A phenylalanine on a helix, with an aspartate and an arginine close by, marks one end of an aromatic-rich site on a primase C-terminal domain-containing protein from Enterobacteriaceae. That protein is the target, and the binder is a nanobody. Every structure and outcome described here is computed, so nothing said about binding has been measured.

Target sequence: KKEVRKSIVAEGRNTALFDNLRFYAYSIIFKYQKNDDFCGFMSALEEEAENINDSFEDQLSFKEINHTIRSISSWVWGTFDSDTFSEIQSNRAKK

Starting nanobody: EVQLVESGGGLVQAGGSLRLSCVASGITGGLDNMAWYRQPPGNERDWVATIEGDRTFYADSVKGRFTVSRDNAKNTLYLQMNSLEPEDTATYYCWDLDRKIWGQGTLVTVSS

Numbering runs sequentially along each chain and follows no antibody scheme. The target's phenylalanine is F23 and its charged neighbours are D19 and R22, all facing the nanobody's CDR2 loop. CDR3 meets target Y26, T79 and F80, while the framework covers target F30 and F85. Each mutant is made from and compared with the working design, the best nanobody so far, which at first is the starting sequence.

What happens when CDR3 changes from W to K at position 95 and K to S at position 100? The mutant ranks far worse. Binder W95 originally rests on target F80, and binder K100 on target T79, but the mutant cannot be placed reliably. A charge in place of a ring plausibly suits F80 poorly, though either mutation could be responsible.

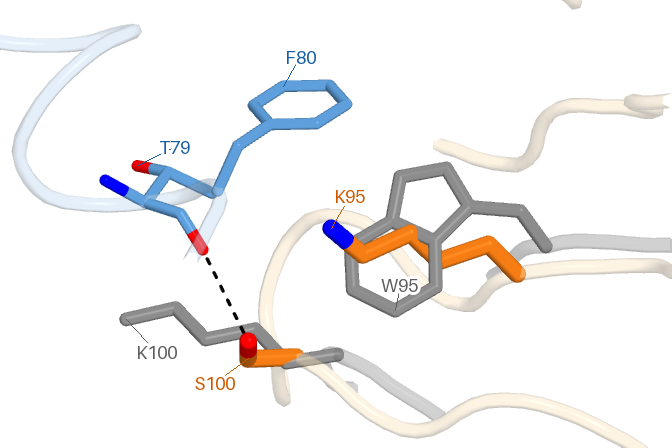
W to K at position 95 and K to S at position 100 near target T79 and F80, with old side chains gray, new ones orange and target residues blue. Throughout, dashed lines are the polar contacts of just the one model drawn; the text follows the consensus of the predictions, so the two can differ.

How does F to V at position 57 in CDR2 fare with D to N at position 98 in CDR3? It ranks better, and both mutations enter the working design. Binder V57 still touches target F23, while position 98 has no lasting contact before or after. Binder W47 shifts from target F23 to Y26, and binder R55 takes over from E52 against the F23 ring. A smaller side chain may let its neighbours settle differently, but neither mutation is tested alone.

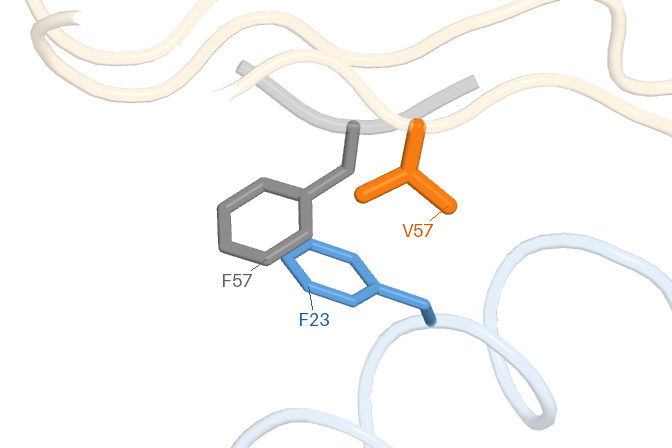
F to V at position 57, beside target F23.

What follows from R to H at position 55 in CDR2 and L to I at position 97 in CDR3? A predicted loss. Binder I97 keeps the leucine's contacts with target Y26, W75 and F80. Binder H55 stays against target F23 but lacks the arginine's salt bridge to target D19. Histidine is shorter and mostly uncharged, making the missing bridge the likelier cause.

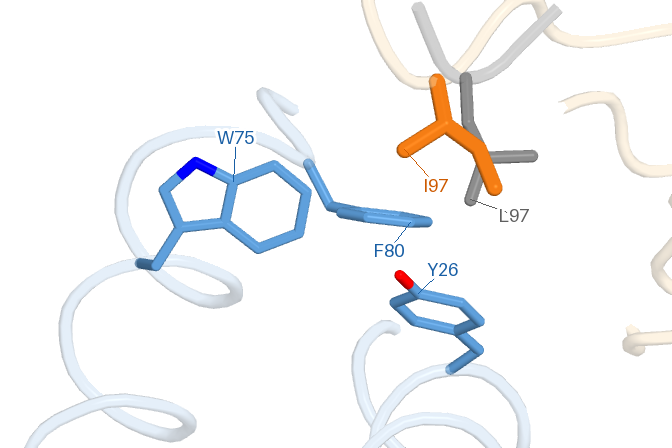
L to I at position 97, among target Y26, W75 and F80.

Where does E to D at position 52 in CDR2 rank when joined by K to F at position 100? Far worse. In the working design, binder E52 forms a salt bridge with target R22 while lying near the like-charged target D19. Aspartate keeps the charge with less reach, and phenylalanine removes a charge beside target T79. No dependable complex emerges to show which matters more.

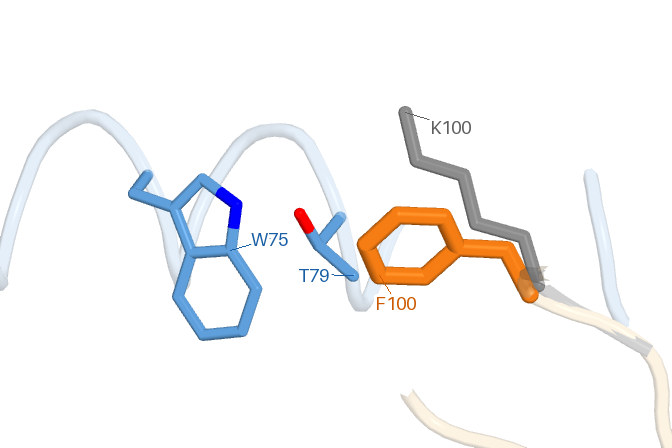
K to F at position 100 near target W75 and T79, with the mutant overlaid on the earlier pose.

And E to Q at position 52 with K to Y at position 100? This is a large predicted loss, with the nanobody's placement uncertain. Glutamine has nearly the shape of glutamate but cannot form a salt bridge with target R22. That may be costly, as may the rigid ring replacing the flexible lysine at target T79.

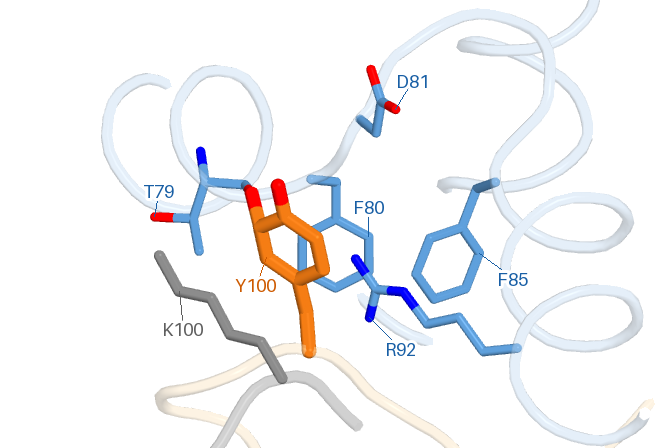
K to Y at position 100, with target T79, F80, D81, F85 and R92.

What is the effect of E to L at position 52 and R to A at position 55? The mutant ranks far worse and finds no convincing fit. These binder positions supply the partners for target R22 and D19, respectively. Nonpolar side chains can pair with neither charge, which is a reasonable explanation.

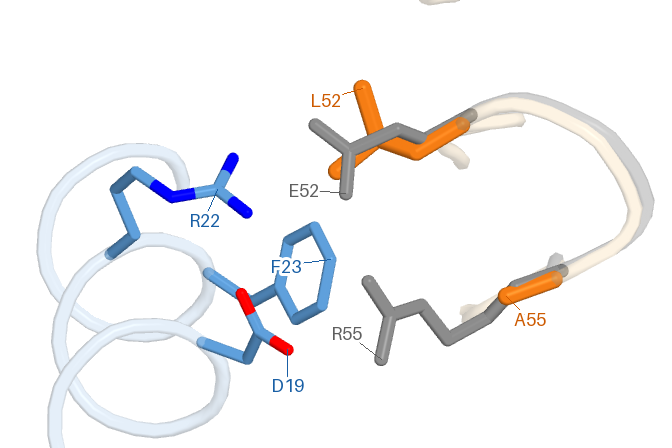
E to L at position 52 and R to A at position 55, overlaid on the earlier pose by target D19, R22 and F23.

What if both positions are acidic, through E to D at position 52 and R to E at position 55? The predicted loss is large, and the model settles on no clear arrangement. In the old orientation, binder E55 would face target D19, presumably turning an attraction into a repulsion.

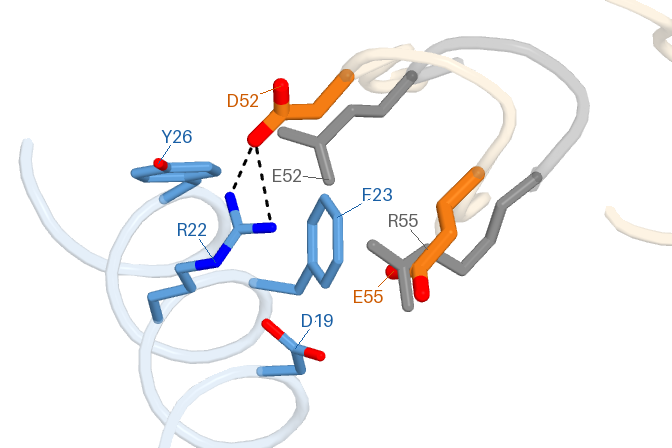
R to E at position 55 and E to D at position 52, with target D19, R22, F23 and Y26.

How does CDR2 respond to T to F at position 50 and R to F at position 55? The design ranks far worse. Both original residues touch target F23, and rings can pack well together, yet no trustworthy complex results. Crowding and the loss of a partner for target D19 are both possible causes.

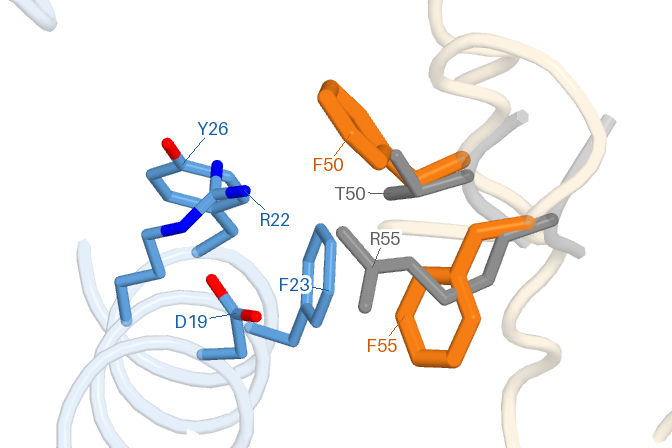
T to F at position 50 and R to F at position 55, with target D19, R22, F23 and Y26.

What about R to F at position 55 with V to L at position 57? This too ranks far worse, without a reliable placement. Leucine adds a little bulk beside target F23. The mutation shared with the previous mutant removes the charge facing target D19, which casts suspicion on position 55 without isolating it.

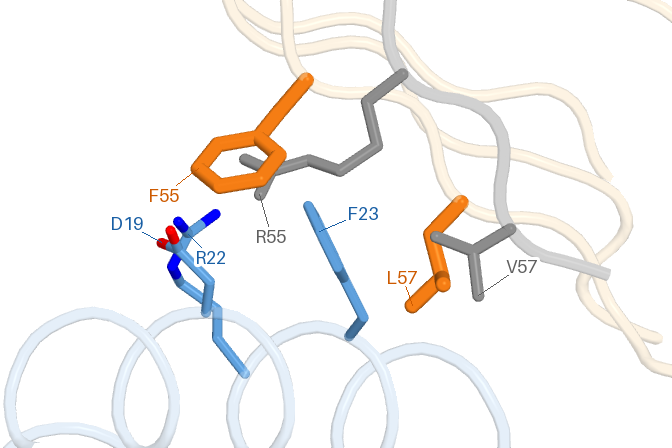
R to F at position 55 and V to L at position 57, near target D19, R22 and F23.

What comes of E to L at position 52 and L to F at position 97? A large predicted loss. The first removes the acid paired with target R22, and the second enlarges the side chain facing target Y26, W75 and F80. The modelled complex is too uncertain to separate their effects.

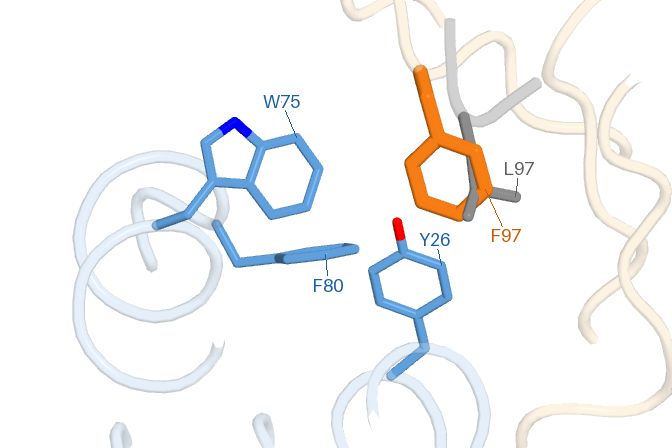
L to F at position 97, with target Y26, W75 and F80.

How does E to D at position 52 do alongside R to S at position 55? It ranks worse. Binder D52 still bridges to target R22, but S55 makes no stable contact, and binder W47 leaves target Y26. The loss is milder than for the mutant with D52 and E55, which differs only at position 55. An acid there thus appears more harmful than a small neutral residue, as expected near target D19.

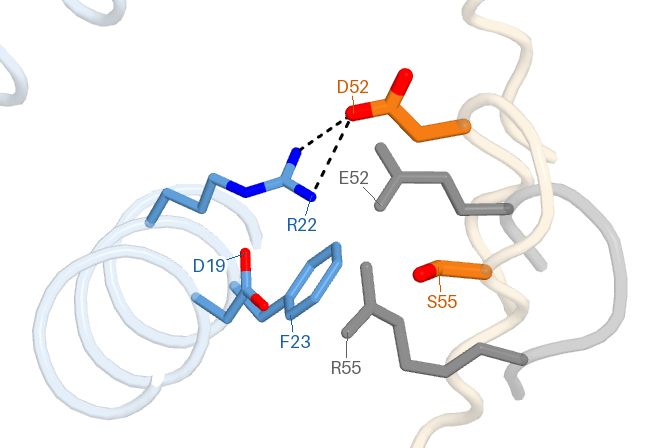
E to D at position 52 and R to S at position 55, by target D19, R22 and F23.

What do V to P at position 57 and L to A at position 97 produce? The result is a predicted loss. Binder P57 still meets target F23, but A97 gives up target Y26 and W75 and only grazes T79 and F80, probably leaving that patch underfilled. A new salt bridge from binder E44 to target K34 and a hydrogen bond from binder K100 to the backbone of target G78 do not compensate.

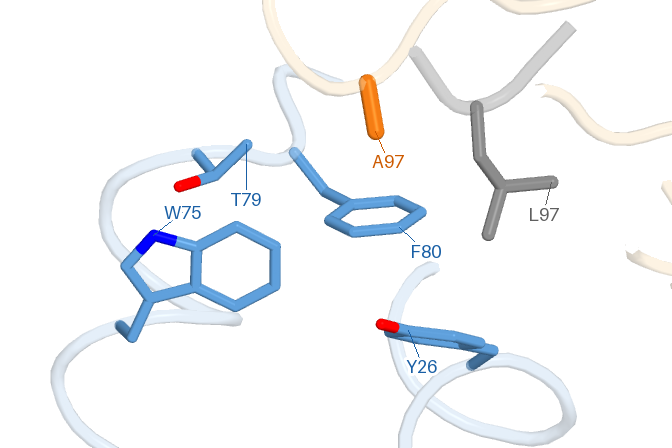
L to A at position 97, with target Y26, W75, T79 and F80.

Where does a mutant with E to Y at position 52 and R to S at position 55 stand? It ranks far worse. The nanobody docks differently, with its Y52 against target N20, Y24, E48 and I52 and hydrogen bonded to E48, while binder S55 holds no contact. The mutant with D52 and S55 loses less, so in this background the predictions prefer the acid at position 52, perhaps because pairing with target R22 orients the loop.

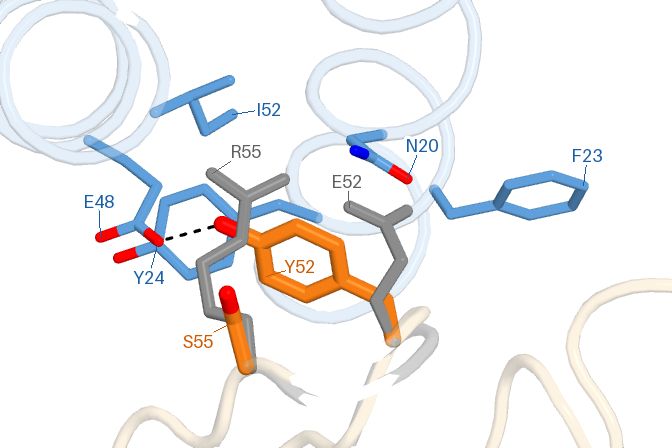
E to Y at position 52 and R to S at position 55 by target N20, F23, Y24, E48 and I52, with the old binder overlaid on the new pose.

What happens with E to W at position 52 and W to L at position 95? The predicted loss is large, and no credible fit is found. A bulky ring replaces the partner of target R22, while less surface remains to cover target F80. Either could undermine the interface.

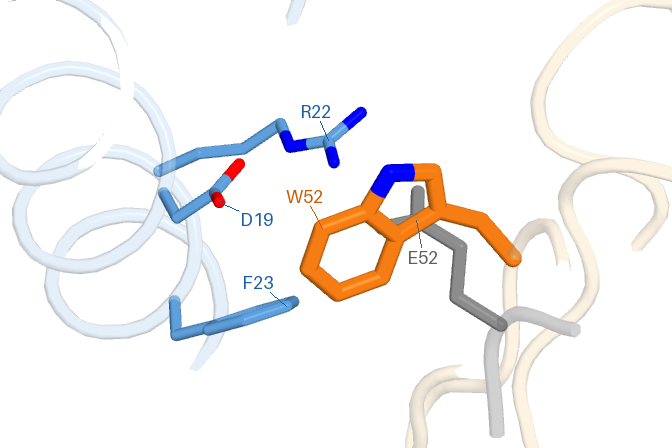
E to W at position 52, near target D19, R22 and F23.

What if the acid moves along CDR2, through T to D at position 50 and E to I at position 52? The mutant ranks far worse, its orientation unresolved. Binder D50 apparently cannot stand in for E52, and it would put a charge against the nonpolar ring of target F23.

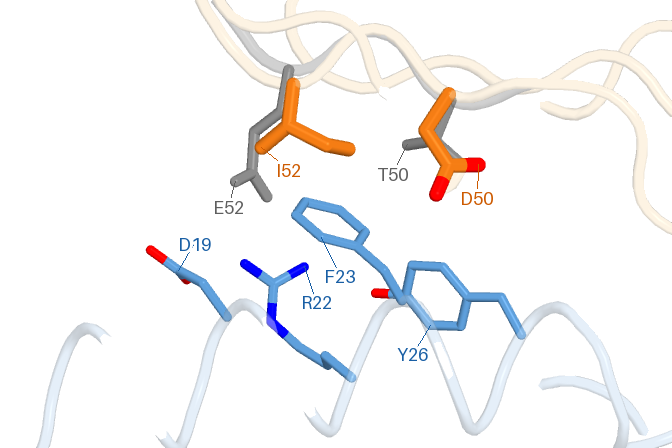
T to D at position 50 and E to I at position 52, overlaid on the earlier pose by target D19, R22, F23 and Y26.

How do T to Y at position 50 and E to L at position 52 fare? They bring a large predicted loss and no well-defined complex. Tyrosine may crowd target F23, but every mutant with binder L52 ranks far worse, so losing the bridge to target R22 could be enough.

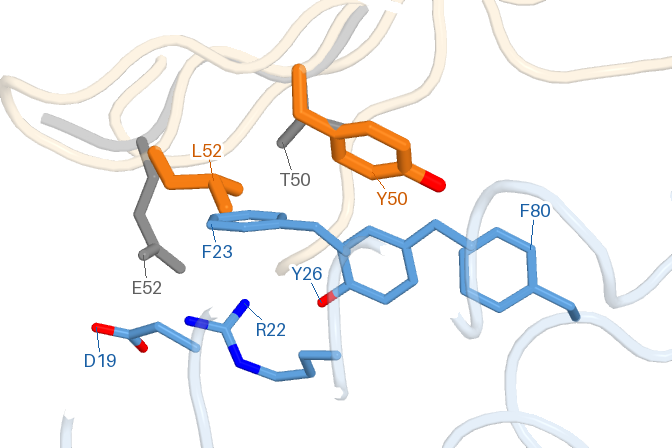
T to Y at position 50 and E to L at position 52, overlaid on the earlier pose by target D19, R22, F23, Y26 and F80.

What comes of G to D at position 30 in CDR1 and L to F at position 97? A large predicted gain, and both mutations join the working design. Binder F97 lies against target Y26, W75 and F80, as leucine did, and its broader ring may fill this aromatic patch better. Binder W47 and E52 regain target F23, and binder W102 reaches target F80. Binder D30 has no persistent contact, though an indirect contribution is possible. The earlier loss with F97 now points toward its companion, L52.

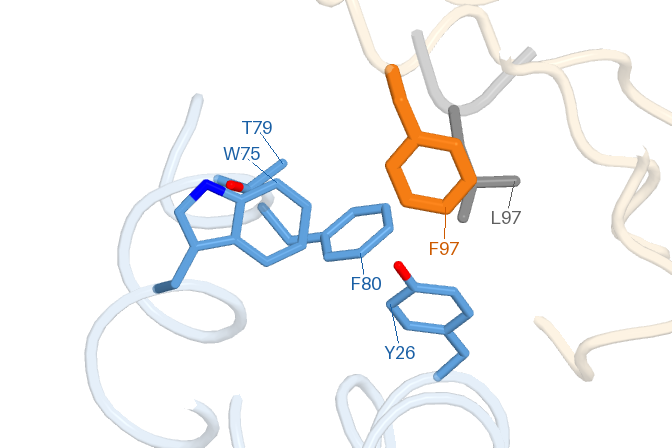
L to F at position 97, among target Y26, W75, T79 and F80.

What follows from W to I at position 95 and F to I at position 97? The mutant ranks far worse. Binder I95 keeps target F80 but loses T79, while binder I97 touches the same residues as the phenylalanine. Binder Q39 parts from target F85 and Q89, although hydrogen bonds appear elsewhere, to target N20 and R92. Small branched side chains probably cover the aromatic patch less fully than rings do.

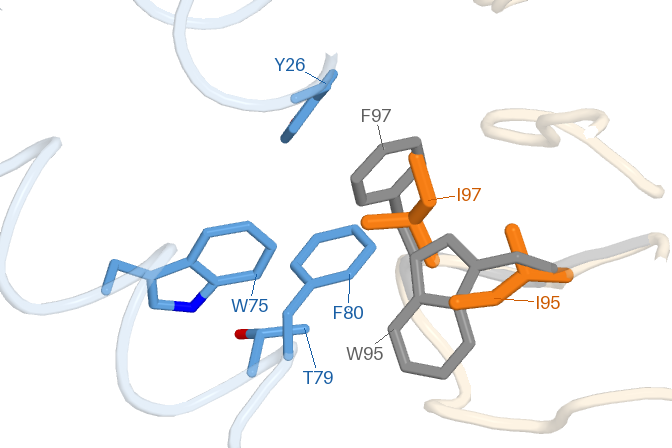
W to I at position 95 and F to I at position 97 by target Y26, W75, T79 and F80, with the old binder overlaid on the new pose.

And T to M at position 50 with V to W at position 57? The predicted loss is large. Binder M50 presses on target F23 and Y26, which threonine only brushes, and binder W57 stays on F23 as binder E52 leaves it. These contacts do not explain so large a loss, though crowding is possible.

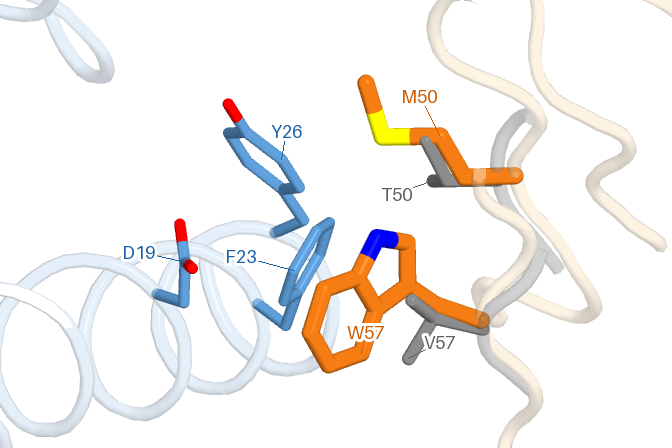
T to M at position 50 and V to W at position 57, with target D19, F23 and Y26.

The best design overall carries G to D at position 30, F to V at position 57, L to F at position 97 and D to N at position 98. It ranks far better than the start, and its predicted interface is moderately confident.

Final nanobody: EVQLVESGGGLVQAGGSLRLSCVASGITGDLDNMAWYRQPPGNERDWVATIEGDRTVYADSVKGRFTVSRDNAKNTLYLQMNSLEPEDTATYYCWDFNRKIWGQGTLVTVSS

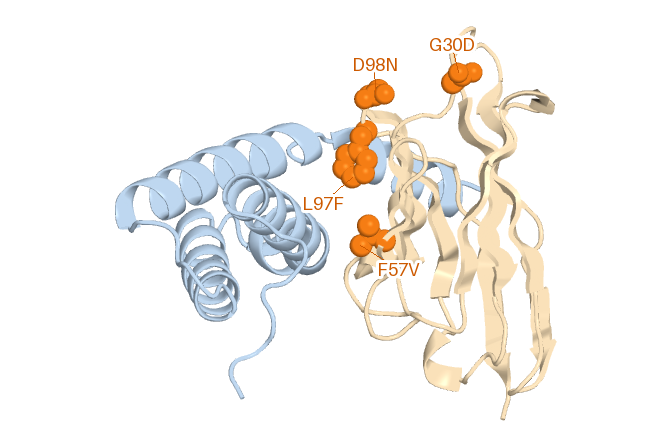
The whole final complex, with the target pale blue, the binder pale orange and side chains that differ from the start as orange spheres.

Against this target, the predictions favor paired charges at one end of the site and aromatic packing across the rest. In the binder's CDR2, that means glutamate at position 52 for target R22, arginine at position 55 for target D19, and compact threonine and valine at positions 50 and 57 beside target F23. In CDR3, it means tryptophan at position 95 and phenylalanine at position 97 over target Y26, W75, T79 and F80, with lysine retained at position 100. The unmutated framework completes the modelled interface, with binder Y37, R45, W47, Y93 and W102 spread over target Y26, F30 and F85.

The predictions disfavor neutralizing binder position 52 or 55, putting an acid opposite target D19, adding bulk around target F23, and shrinking the CDR3 side chains at positions 95 and 97. Because the mutations come in pairs, these preferences are firmer as a pattern than for any single residue.